Side-chain substitutions in a nanobody against lipopolysaccharide kinase

Target, lipopolysaccharide kinase from Gammaproteobacteria: MDDFMAPEWRPVFEENGLGTFESLWSLEADWFEPPNHRRGGWSGVARVALQMPDGEQAFIFLKRQENHIRKTWRHPFRGEPTFRAEARNLRLLNTRGIAAPQMVCYAERRSSSGWKVILATLELEGYLPMDRLIEDWRQQDWSGARALRRALIPEVADLLRRFHALKQAHNALHAKHIFIDPDNRTACLIDLEKMRPRLTRHQAMLRDLDTLNRRTRYISRTDRLRFLLAYLEKNRLDPEARRIWKRLVKMQERKPRKR

Starting nanobody, numbered sequentially along the chain: EVQLVESGGGVVQPGGSLRLSCAASGFTFSKYIMYWYRQAAGIERELIAAIIPRGKEYYVDSVKGRFTISRDNSENTMYLQMNSLRAEDTGLYYCARASSKDYYRALRSSLFDSWGQGTLVTVSS

Predicted complex (target, then binder):
């Protein structure tokens, strides 16, 4: 995958001394997520402030990894860097207008020990992981959050419907990988490294909705049904919706604890 | 109210030159990164060049060596000198100001909150 820096952001990166791979790679910043040592390599995330000429700040998440490889459908035997897959998928979603973080920089370098990869995205100010939002409602005021919960159902459903229309499955669609801005009632997808094409939108739907149902706690069956109807753009449980619901329920009979 | 007004477009033959101007008002022009974009028919706007408050210039590869961006902070005006024009340079040319605040919330890059109306450049033989 070729190096990329969003052209409108290049003046900002260069004025911060971050216009090159080496400057981004060597940047000393506190880890936002501590390095994860897996697969013979490491991967970590730092939150970096970029100084703007007008005295304001812009924030990015600077993801850096060394020799952090995963088998993918494109590279089933030797694998590829996990942030390469994520960057490719971010580019697809950003280009197709599916809500996801904006990629502003990507770069990779081959070294004697493997791949060094940099991926930078703009911070999603005001967004929270959906699982955290649900847990907060449960702990503080479940009943008081009912209106917001109901308002978010069609927003998340529309996001996923439009995403699956691309015949793509997220393949890791946990509640924590849907980010919500509760004030503006918007949603976006994150953690796109396992995203891959499927033959049909129906296959993509079943894969991701099964995962989402397994990985979303405390939401009532009634609200899950409301979500499915919103996703299918239906106002009642007609025979088609009933078949899909039964299929998802049957898939759920497997225990979600398997890793 | 932020206003950006482009001018200087016209019809020119390949290899010719034009100088575009962007007159700015309603904000402290000297503090902002200013940008030129162009839009061919049926295509999304594309970045051409940028200039920071101190005057350092940035260009995309397709125009490097042919176009020169400049600014006059005393006149609140930005310029684009276009030389060695090609047919593919045909389009509407816009100036824009970056918003330091709105891009934090954009899910699909909305770095710019203020655009001019555009000035048409036609390069034809």
């Amino acid at each position: 995958m070729d190096d990329f820096m969003a052209p409108e952001w290049r003046p900002v990166f260069e004025e911060n001394g971050l216009g090159t791979f080496e400057s981004l790679w060597s940047l000393e910043a506190d880890w936002f997520e501590p390095p994860n040592h897996r697969r013979g390599g490491w991967s970590g995330v730092a939150r970096v402030a970029l100084q703007m000429p007008d005295g304001e700040q812009a924030f990015i998440f600077l993801k850096r990894q060394e020799n952090h490889i995963r088998k993918t459908w494109r590279h089933p035997f030797r694998g590829e860097p996990t942030f390469r897959a994520e960057a490719r998928n971010l580019r697809l979603l950003n280009t197709r207008g599916i809500a996801a973080p904006q990629m502003v920089c990507y770069a990779e370098r081959r070294s004697s020990s493997g791949w060094k990869v940099i991926l930078a995205t703009l911070e999603l100010e005001g967004y929270l992981p959906m699982d955290r939002l649900i847990e907060d409602w449960r702990q503080q005021d479940w009943s008081g959050a009912r209106a917001l919960r109901r308002a978010l159902i069609p927003e998340v459903a529309d996001l996923l419907r439009r995403f699956h229309a691309l015949k793509q499955a997220h393949n890791a669609l946990h509640a924590k990988h849907i980010f919500i801005d509760p004030d503006n009632r918007t949603a976006c997808l994150i953690d796109l490294e396992k995203m891959r094409p499927r033959l049909t939108r129906h296959q993509a739907m079943l894969r991701d909705l099964d995962t989402l149902n397994r990985r979303t706690r405390y939401i009532s069956r009634t609200d899950r049904l409301r979500f499915l109807l919103a996703y299918l753009e239906k106002n009642r449980l007609d025979p088609e919706a009933r078949r899909i619901w039964k299929r998802l329920v049957k898939m759920q009979e497997r225990k979600p604890r398997k890793r | 109210e932020v206003q950006l007004v482009e001018s200087g477009g016209g019809v020119v033959q390949p290899g010719g030159s034009l100088r575009l101007s962007c007159a700015a008002s309603g904000f402290t022009f000297s503090k902002y990164i200013m940008y030129w974009y162009r839009q061919a028919a049926g295509i999304e706007r594309e970045l051409i060049a940028a200039i920071i408050p101190r005057g350092k210039e940035y260009y995309v590869d397709s125009v490097k060596g042919r176009f020169t961006i400049s600014r006059d902070n005393s006149e609140n005006t930005m310029y684009l000198q276009m030389n060695s024009l090609r047919a593919e340079d045909t389009g509407l040319y816009y100036c824009a100001r970056a918003s330091s605040k709105d891009y934090y919330r954009a899910l699909r890059s909305s770095l710019f909150d203020s655009w001019g109306q555009g000035t048409l450049v036609t390069v034809s033989s």

All structures and binding outcomes here are computed predictions, and none has been measured in an assay.

1. K to T at position 31. This mutant is predicted to keep roughly the affinity of the starting design. In CDR1, K31 only grazes target P53 and D54, and T31 grazes D54 alone. Elsewhere, binder R105 loses its salt bridge to target D181 and binder F112 leaves target E8, at no evident cost. The starting design remains the running best.

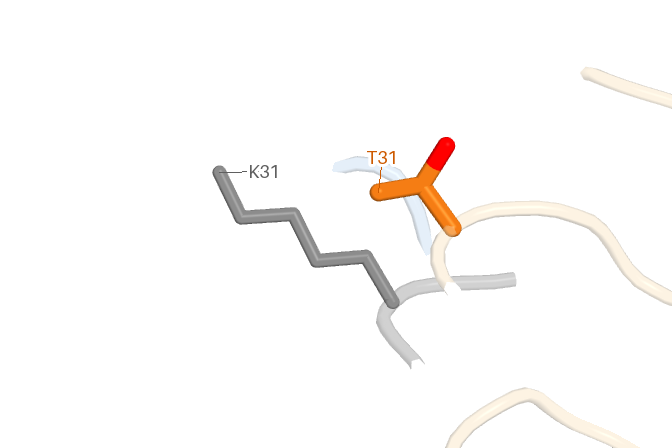
K to T at position 31, with the old side chain gray and the new one orange; target residues, blue in close-ups, are too distant to appear. Here and below, any dashes link polar atoms that lie close in one sampled model; a bond that most other predictions lack is treated as absent in the text.

2. Y to W at position 103 and F to N at position 112. The binder bearing these CDR3 substitutions is expected to stick to the target worse than the running best. Y103 lies against target W9, M52 and A58, and F112 against target E8. The mutant cannot be placed reliably, so its contacts are unknown. Tryptophan may crowd the site, or asparagine may be a poor substitute for an aromatic ring. Neither is kept.

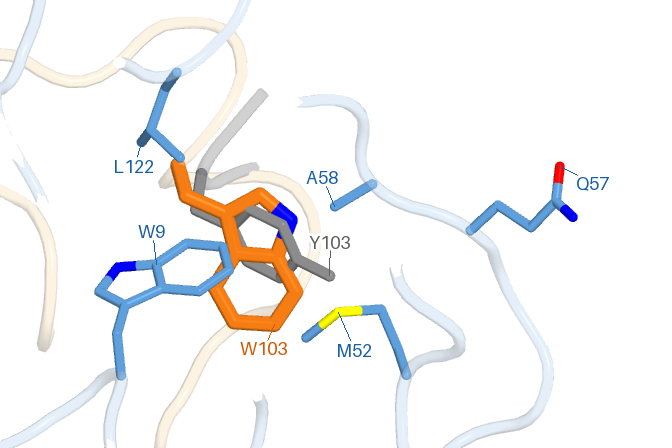
Y to W at position 103, with target W9, M52, Q57, A58 and L122.

3. A to F at position 50, K to Y at position 56 and L to M at position 107. Note: this set is expected to weaken the complex. Beforehand, A50 brushes target P11, K56 forms a salt bridge with target E15, and L107 rests on target Y127 and C188. No dependable pose emerges afterward. Lost charge at 56 or added bulk at 50 could be responsible, and the set is dropped.

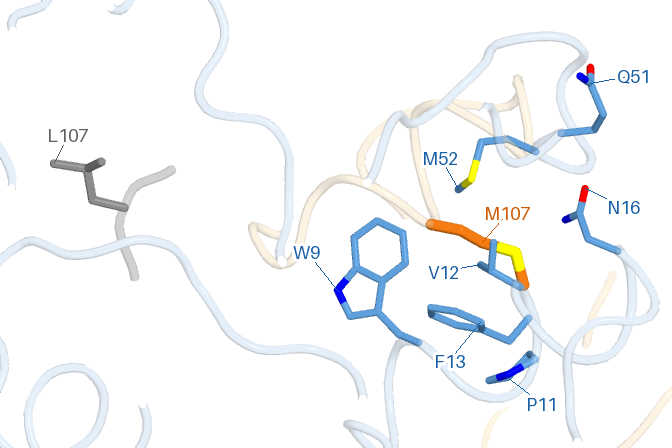
L to M at position 107, with the mutant laid onto the earlier pose and target W9, P11, V12 and M52 among the residues shown.

4. I to L at position 33 and Y to R at position 103. Bottom line: predicted binding is about the same. The side chain at 33 moves from target P53 to target P11. R103 finds no lasting contact to replace the tyrosine's packing, and binder Y104 loses its hold on the target's Q57 backbone and E125. The contacts do not explain why these losses are tolerated. The running best stands.

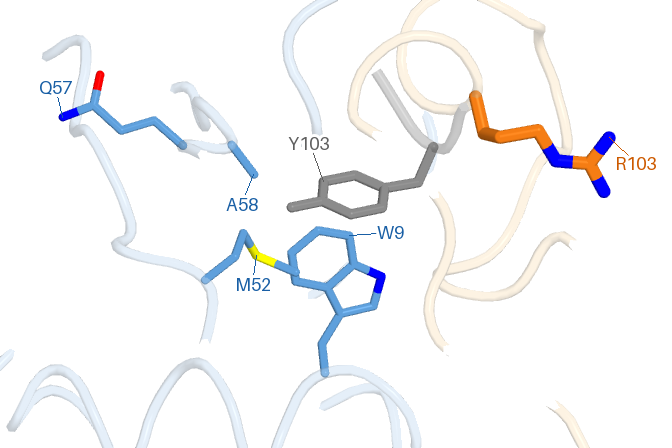
Y to R at position 103, with target W9, M52, Q57 and A58.

5. S to L at position 100 and R to L at position 108. This mutant is predicted to gain affinity. In CDR3, S100 hydrogen-bonds to target D54 and touches E56, whereas L100 sits against target A58. Position 108 scarcely reaches the target with either side chain. Framework Y37 gains contact with target E8, while binder R105 loses its bridge to target D181. Nonpolar packing at 100 is a plausible cause, though it is not tested alone. The mutant becomes the running best.

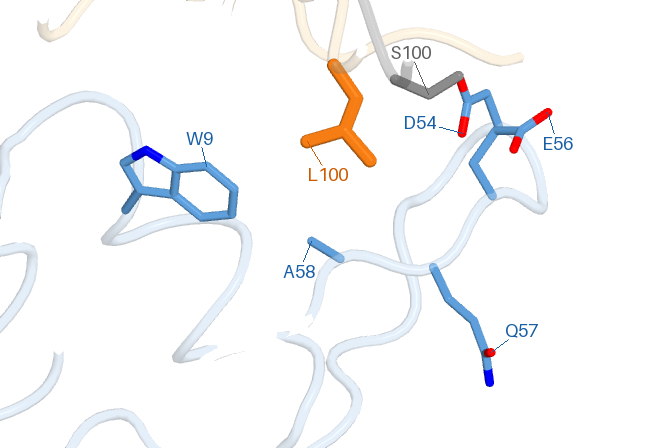
S to L at position 100, with target W9, D54, E56, Q57 and A58.

6. Y to F at position 32, Y to R at position 35 and R to K at position 54. The binder bearing these is modelled to stick far worse than the running best. Y32 skims target D54, Y35 lies on target E8 and hydrogen-bonds to its backbone, and R54 pairs with target E15. The mutant's placement is too uncertain to give contacts. Arginine at 35 is the most drastic chemical change and thus a suspect, but its effect is not isolated. All are discarded.

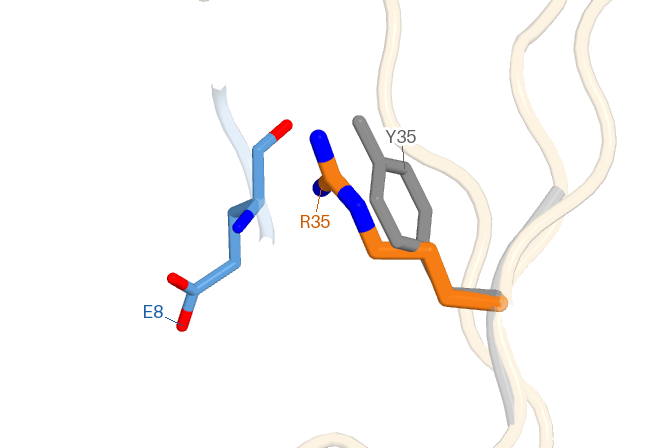
Y to R at position 35 beside target E8, with the mutant laid onto the earlier pose.

7. A to F at position 98. Note: this substitution is expected to strengthen the complex. A98 in CDR3 makes no persistent contact, while F98 reaches target W9, V12 and M52, probably covering a hydrophobic patch that a methyl group cannot. The pose shifts, with binder Y103 gaining a hydrogen bond to target W9 and binder L107 meeting target Q102. Binder Y37 and L111 leave target E8, and binder Y104 leaves target E125. The gain belongs to this substitution alone, and it is carried forward.

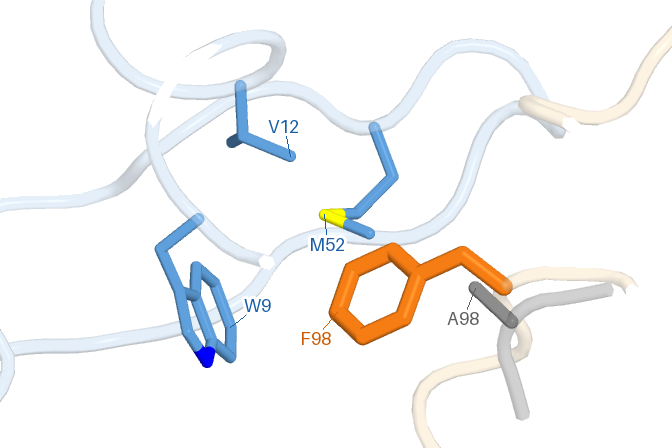
A to F at position 98, with target W9, V12 and M52.

8. L to N at position 100 and L to F at position 107. Bottom line: poorer predicted binding. N100 trades leucine's packing against target W9 and A58 for contact with M52 and a hydrogen bond to D54. F107 spreads beyond target Q102 onto A99, A100, P101, L124 and C188. The pose shifts, restoring binder Y37 to target E8 but separating binder Y32, K56 and Y58 from target D54, E14 and R10, respectively. Broader contact at 107 apparently fails to offset the losses, and the pair is dropped.

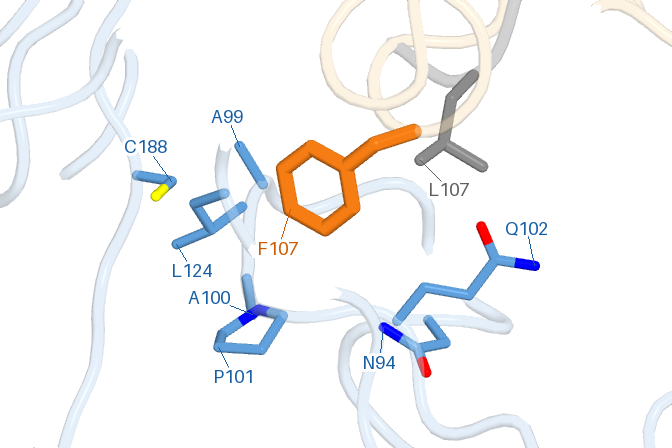
L to F at position 107, with target A99, A100, P101, Q102, L124 and C188.

9. I to F at position 33 and I to Y at position 52. This mutant is predicted to lose a great deal of affinity. F33 retains target P53 and adds P11, V12 and E15. Y52 retains target E15, adds P11 and hydrogen-bonds to E14. Binder F98 gains target E8, but binder L47 loses it and binder Y58 stops packing against target E14. The added contacts do not explain so large a drop, although the rings may crowd this helical surface. Neither is kept.

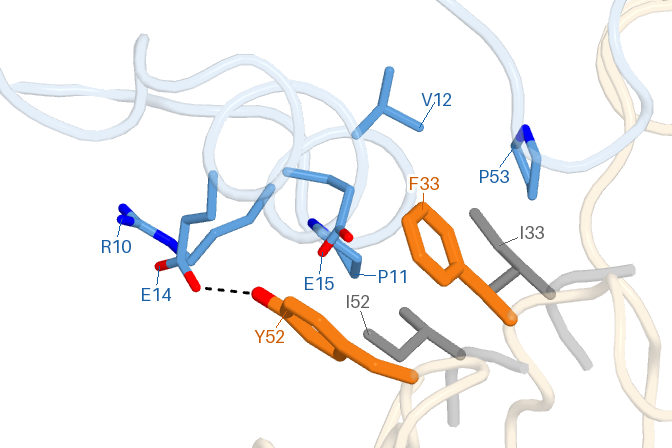
I to F at position 33 and I to Y at position 52, with target P11, V12, E14, E15 and P53.

10. Y to F at position 58, Y to E at position 103 and Y to L at position 104. The binder bearing these is expected to stick less well than the running best. F58 stays on target P11 and E14 but loses R10 and, lacking a hydroxyl, the hydrogen bond to E14. E103 keeps the interactions with target W9 but loses L122. L104 gives up both target L122 and the hydrogen bond to the E123 backbone. These losses probably outweigh a new contact between binder L107 and target A100. The tyrosines stay.

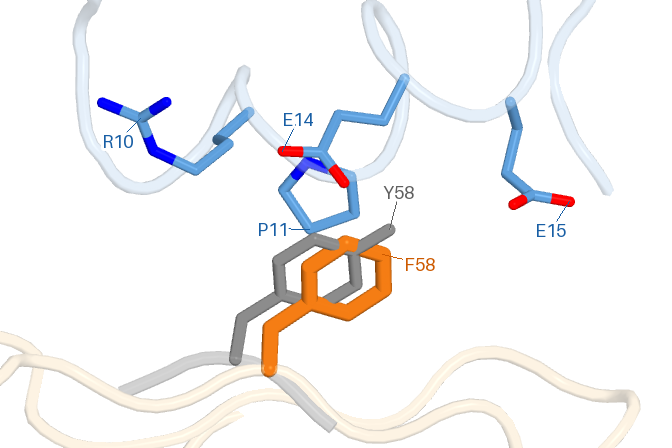
Y to F at position 58, with target R10, P11, E14 and E15.

11. K to F at position 31, F to Y at position 98 and Y to M at position 103. Note: this combination is expected to weaken the complex greatly. Position 31 remains peripheral, though neighboring Y32 loses target D54. Y98 abandons target W9, V12 and M52 for E8. M103 touches target E8 and W9, without the former hydrogen bond or L122 contact. A hydroxyl at 98 may suit the hydrophobic patch poorly, but the other substitutions could contribute. None is retained.

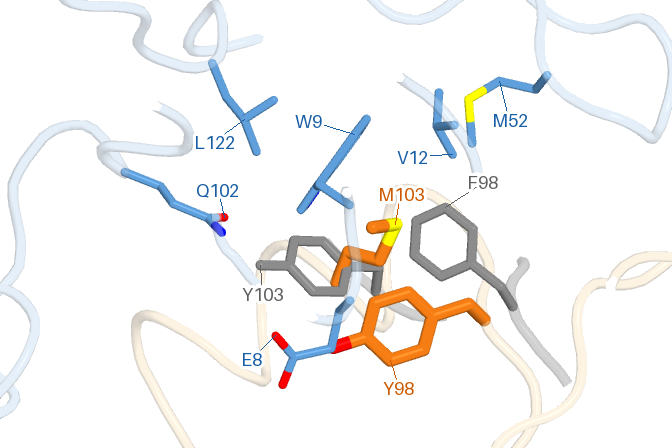
Y to M at position 103 and F to Y at position 98, with target E8, W9, V12, M52 and L122.

12. Y to F at position 35, I to G at position 52 and L to R at position 108. Bottom line: improved predicted binding. F35 still lies on target E8, without the backbone hydrogen bond, and G52 gives up contact with target E15. Position 108 leaves target A99 and Y127, and its restored arginine now forms a salt bridge with target D181 and touches N184. Binder Y104 regains target E125. The charge pair or the extra room at 52 may help, but their effects cannot be separated. This mutant becomes the running best.

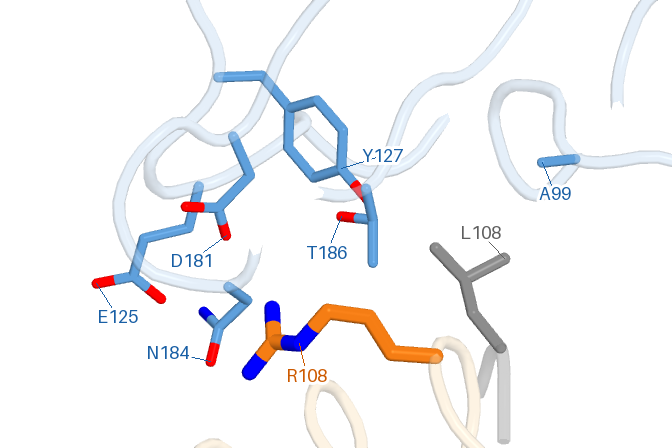
L to R at position 108, with target A99, Y127, D181 and N184.

13. F to Y at position 35, Y to L at position 103 and Y to R at position 104. This mutant is predicted to lose affinity. Y35 recovers the bond to the target's E8 backbone and adds P11. L103 holds target W9 and adds E8 but loses L122. R104 keeps target L122 and trades the E123 backbone bond for a salt bridge with E125. As the pose shifts, binder Y32 and I33 gain contacts, but binder F98 slips off target W9 and V12, which may account for the decline. The running best is unchanged.

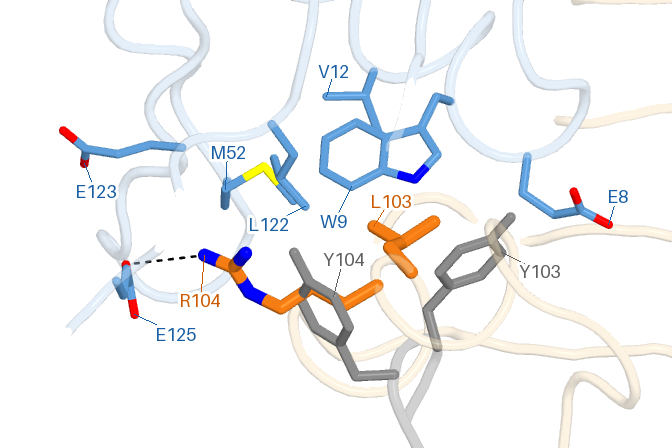
Y to R at position 104 and Y to L at position 103, with the old binder laid onto the new pose near target W9, L122, E123 and E125.

14. F to Y at position 35 and Y to K at position 104. The binder bearing this pair is modelled to stick far worse than the running best. Y35 again bonds to the target's E8 backbone. K104 forms a salt bridge with target E125 but loses the packing against L122 and E125 and the E123 backbone bond. Since earlier running bests carry Y35, lysine is the likelier cause, suggesting that a charge pair cannot replace the tyrosine at 104. The pair is dropped.

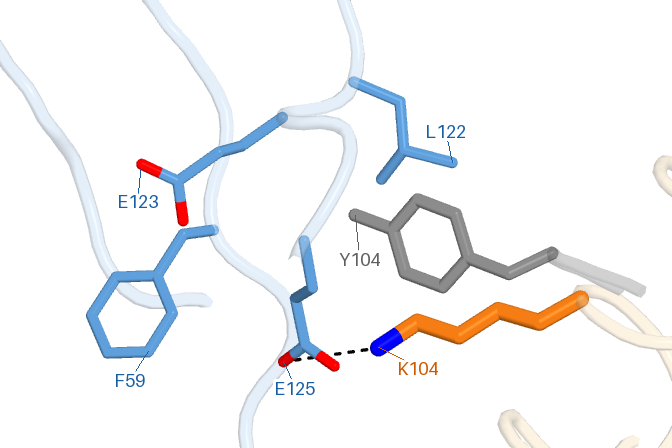
Y to K at position 104, with target F59, L122, E123 and E125.

The best design overall is mutant 12, which has a confidently modelled interface and is predicted to bind far better than the start. It differs from the start in carrying F35, G52, F98 and L100.

Final sequence: EVQLVESGGGVVQPGGSLRLSCAASGFTFSKYIMFWYRQAAGIERELIAAIGPRGKEYYVDSVKGRFTISRDNSENTMYLQMNSLRAEDTGLYYCARFSLKDYYRALRSSLFDSWGQGTLVTVSS

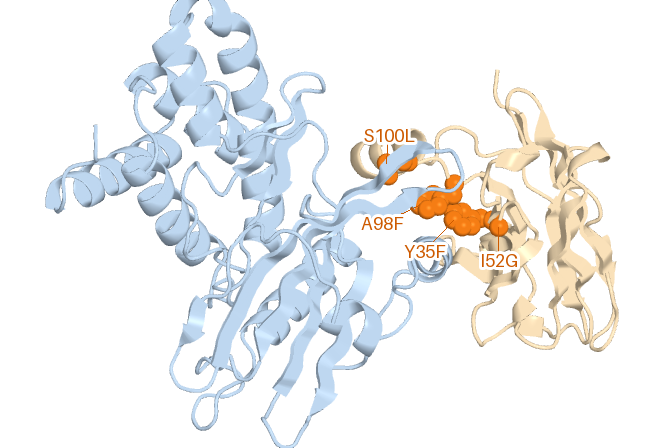
The final complex, with the target pale blue, the binder pale orange and the side chains that differ from the start as orange spheres.

The predictions favor a hydrophobic CDR3 core, with phenylalanine at 98 on target W9, V12 and M52, and leucine at 100 on target W9 and A58. Only the gain at 98 is isolated. They also favor tyrosine at 104 for target L122 and the E123 backbone. Tyrosine at 103 suits target W9 and L122, although arginine is tolerated there in an earlier pose.

Around this core, the favored design places aromatic rings at 35 and 58 against target E8 and the R10, P11 and E14 surface, respectively. Binder R54, K56 and R108 supply positive charge to target E15, E14 and D181, respectively. On the evidence of combined substitutions, the predictions disfavor polar groups at 98 or 100, paired bulky rings at 33 and 52, arginine at 35, and leucine or a basic side chain at 104.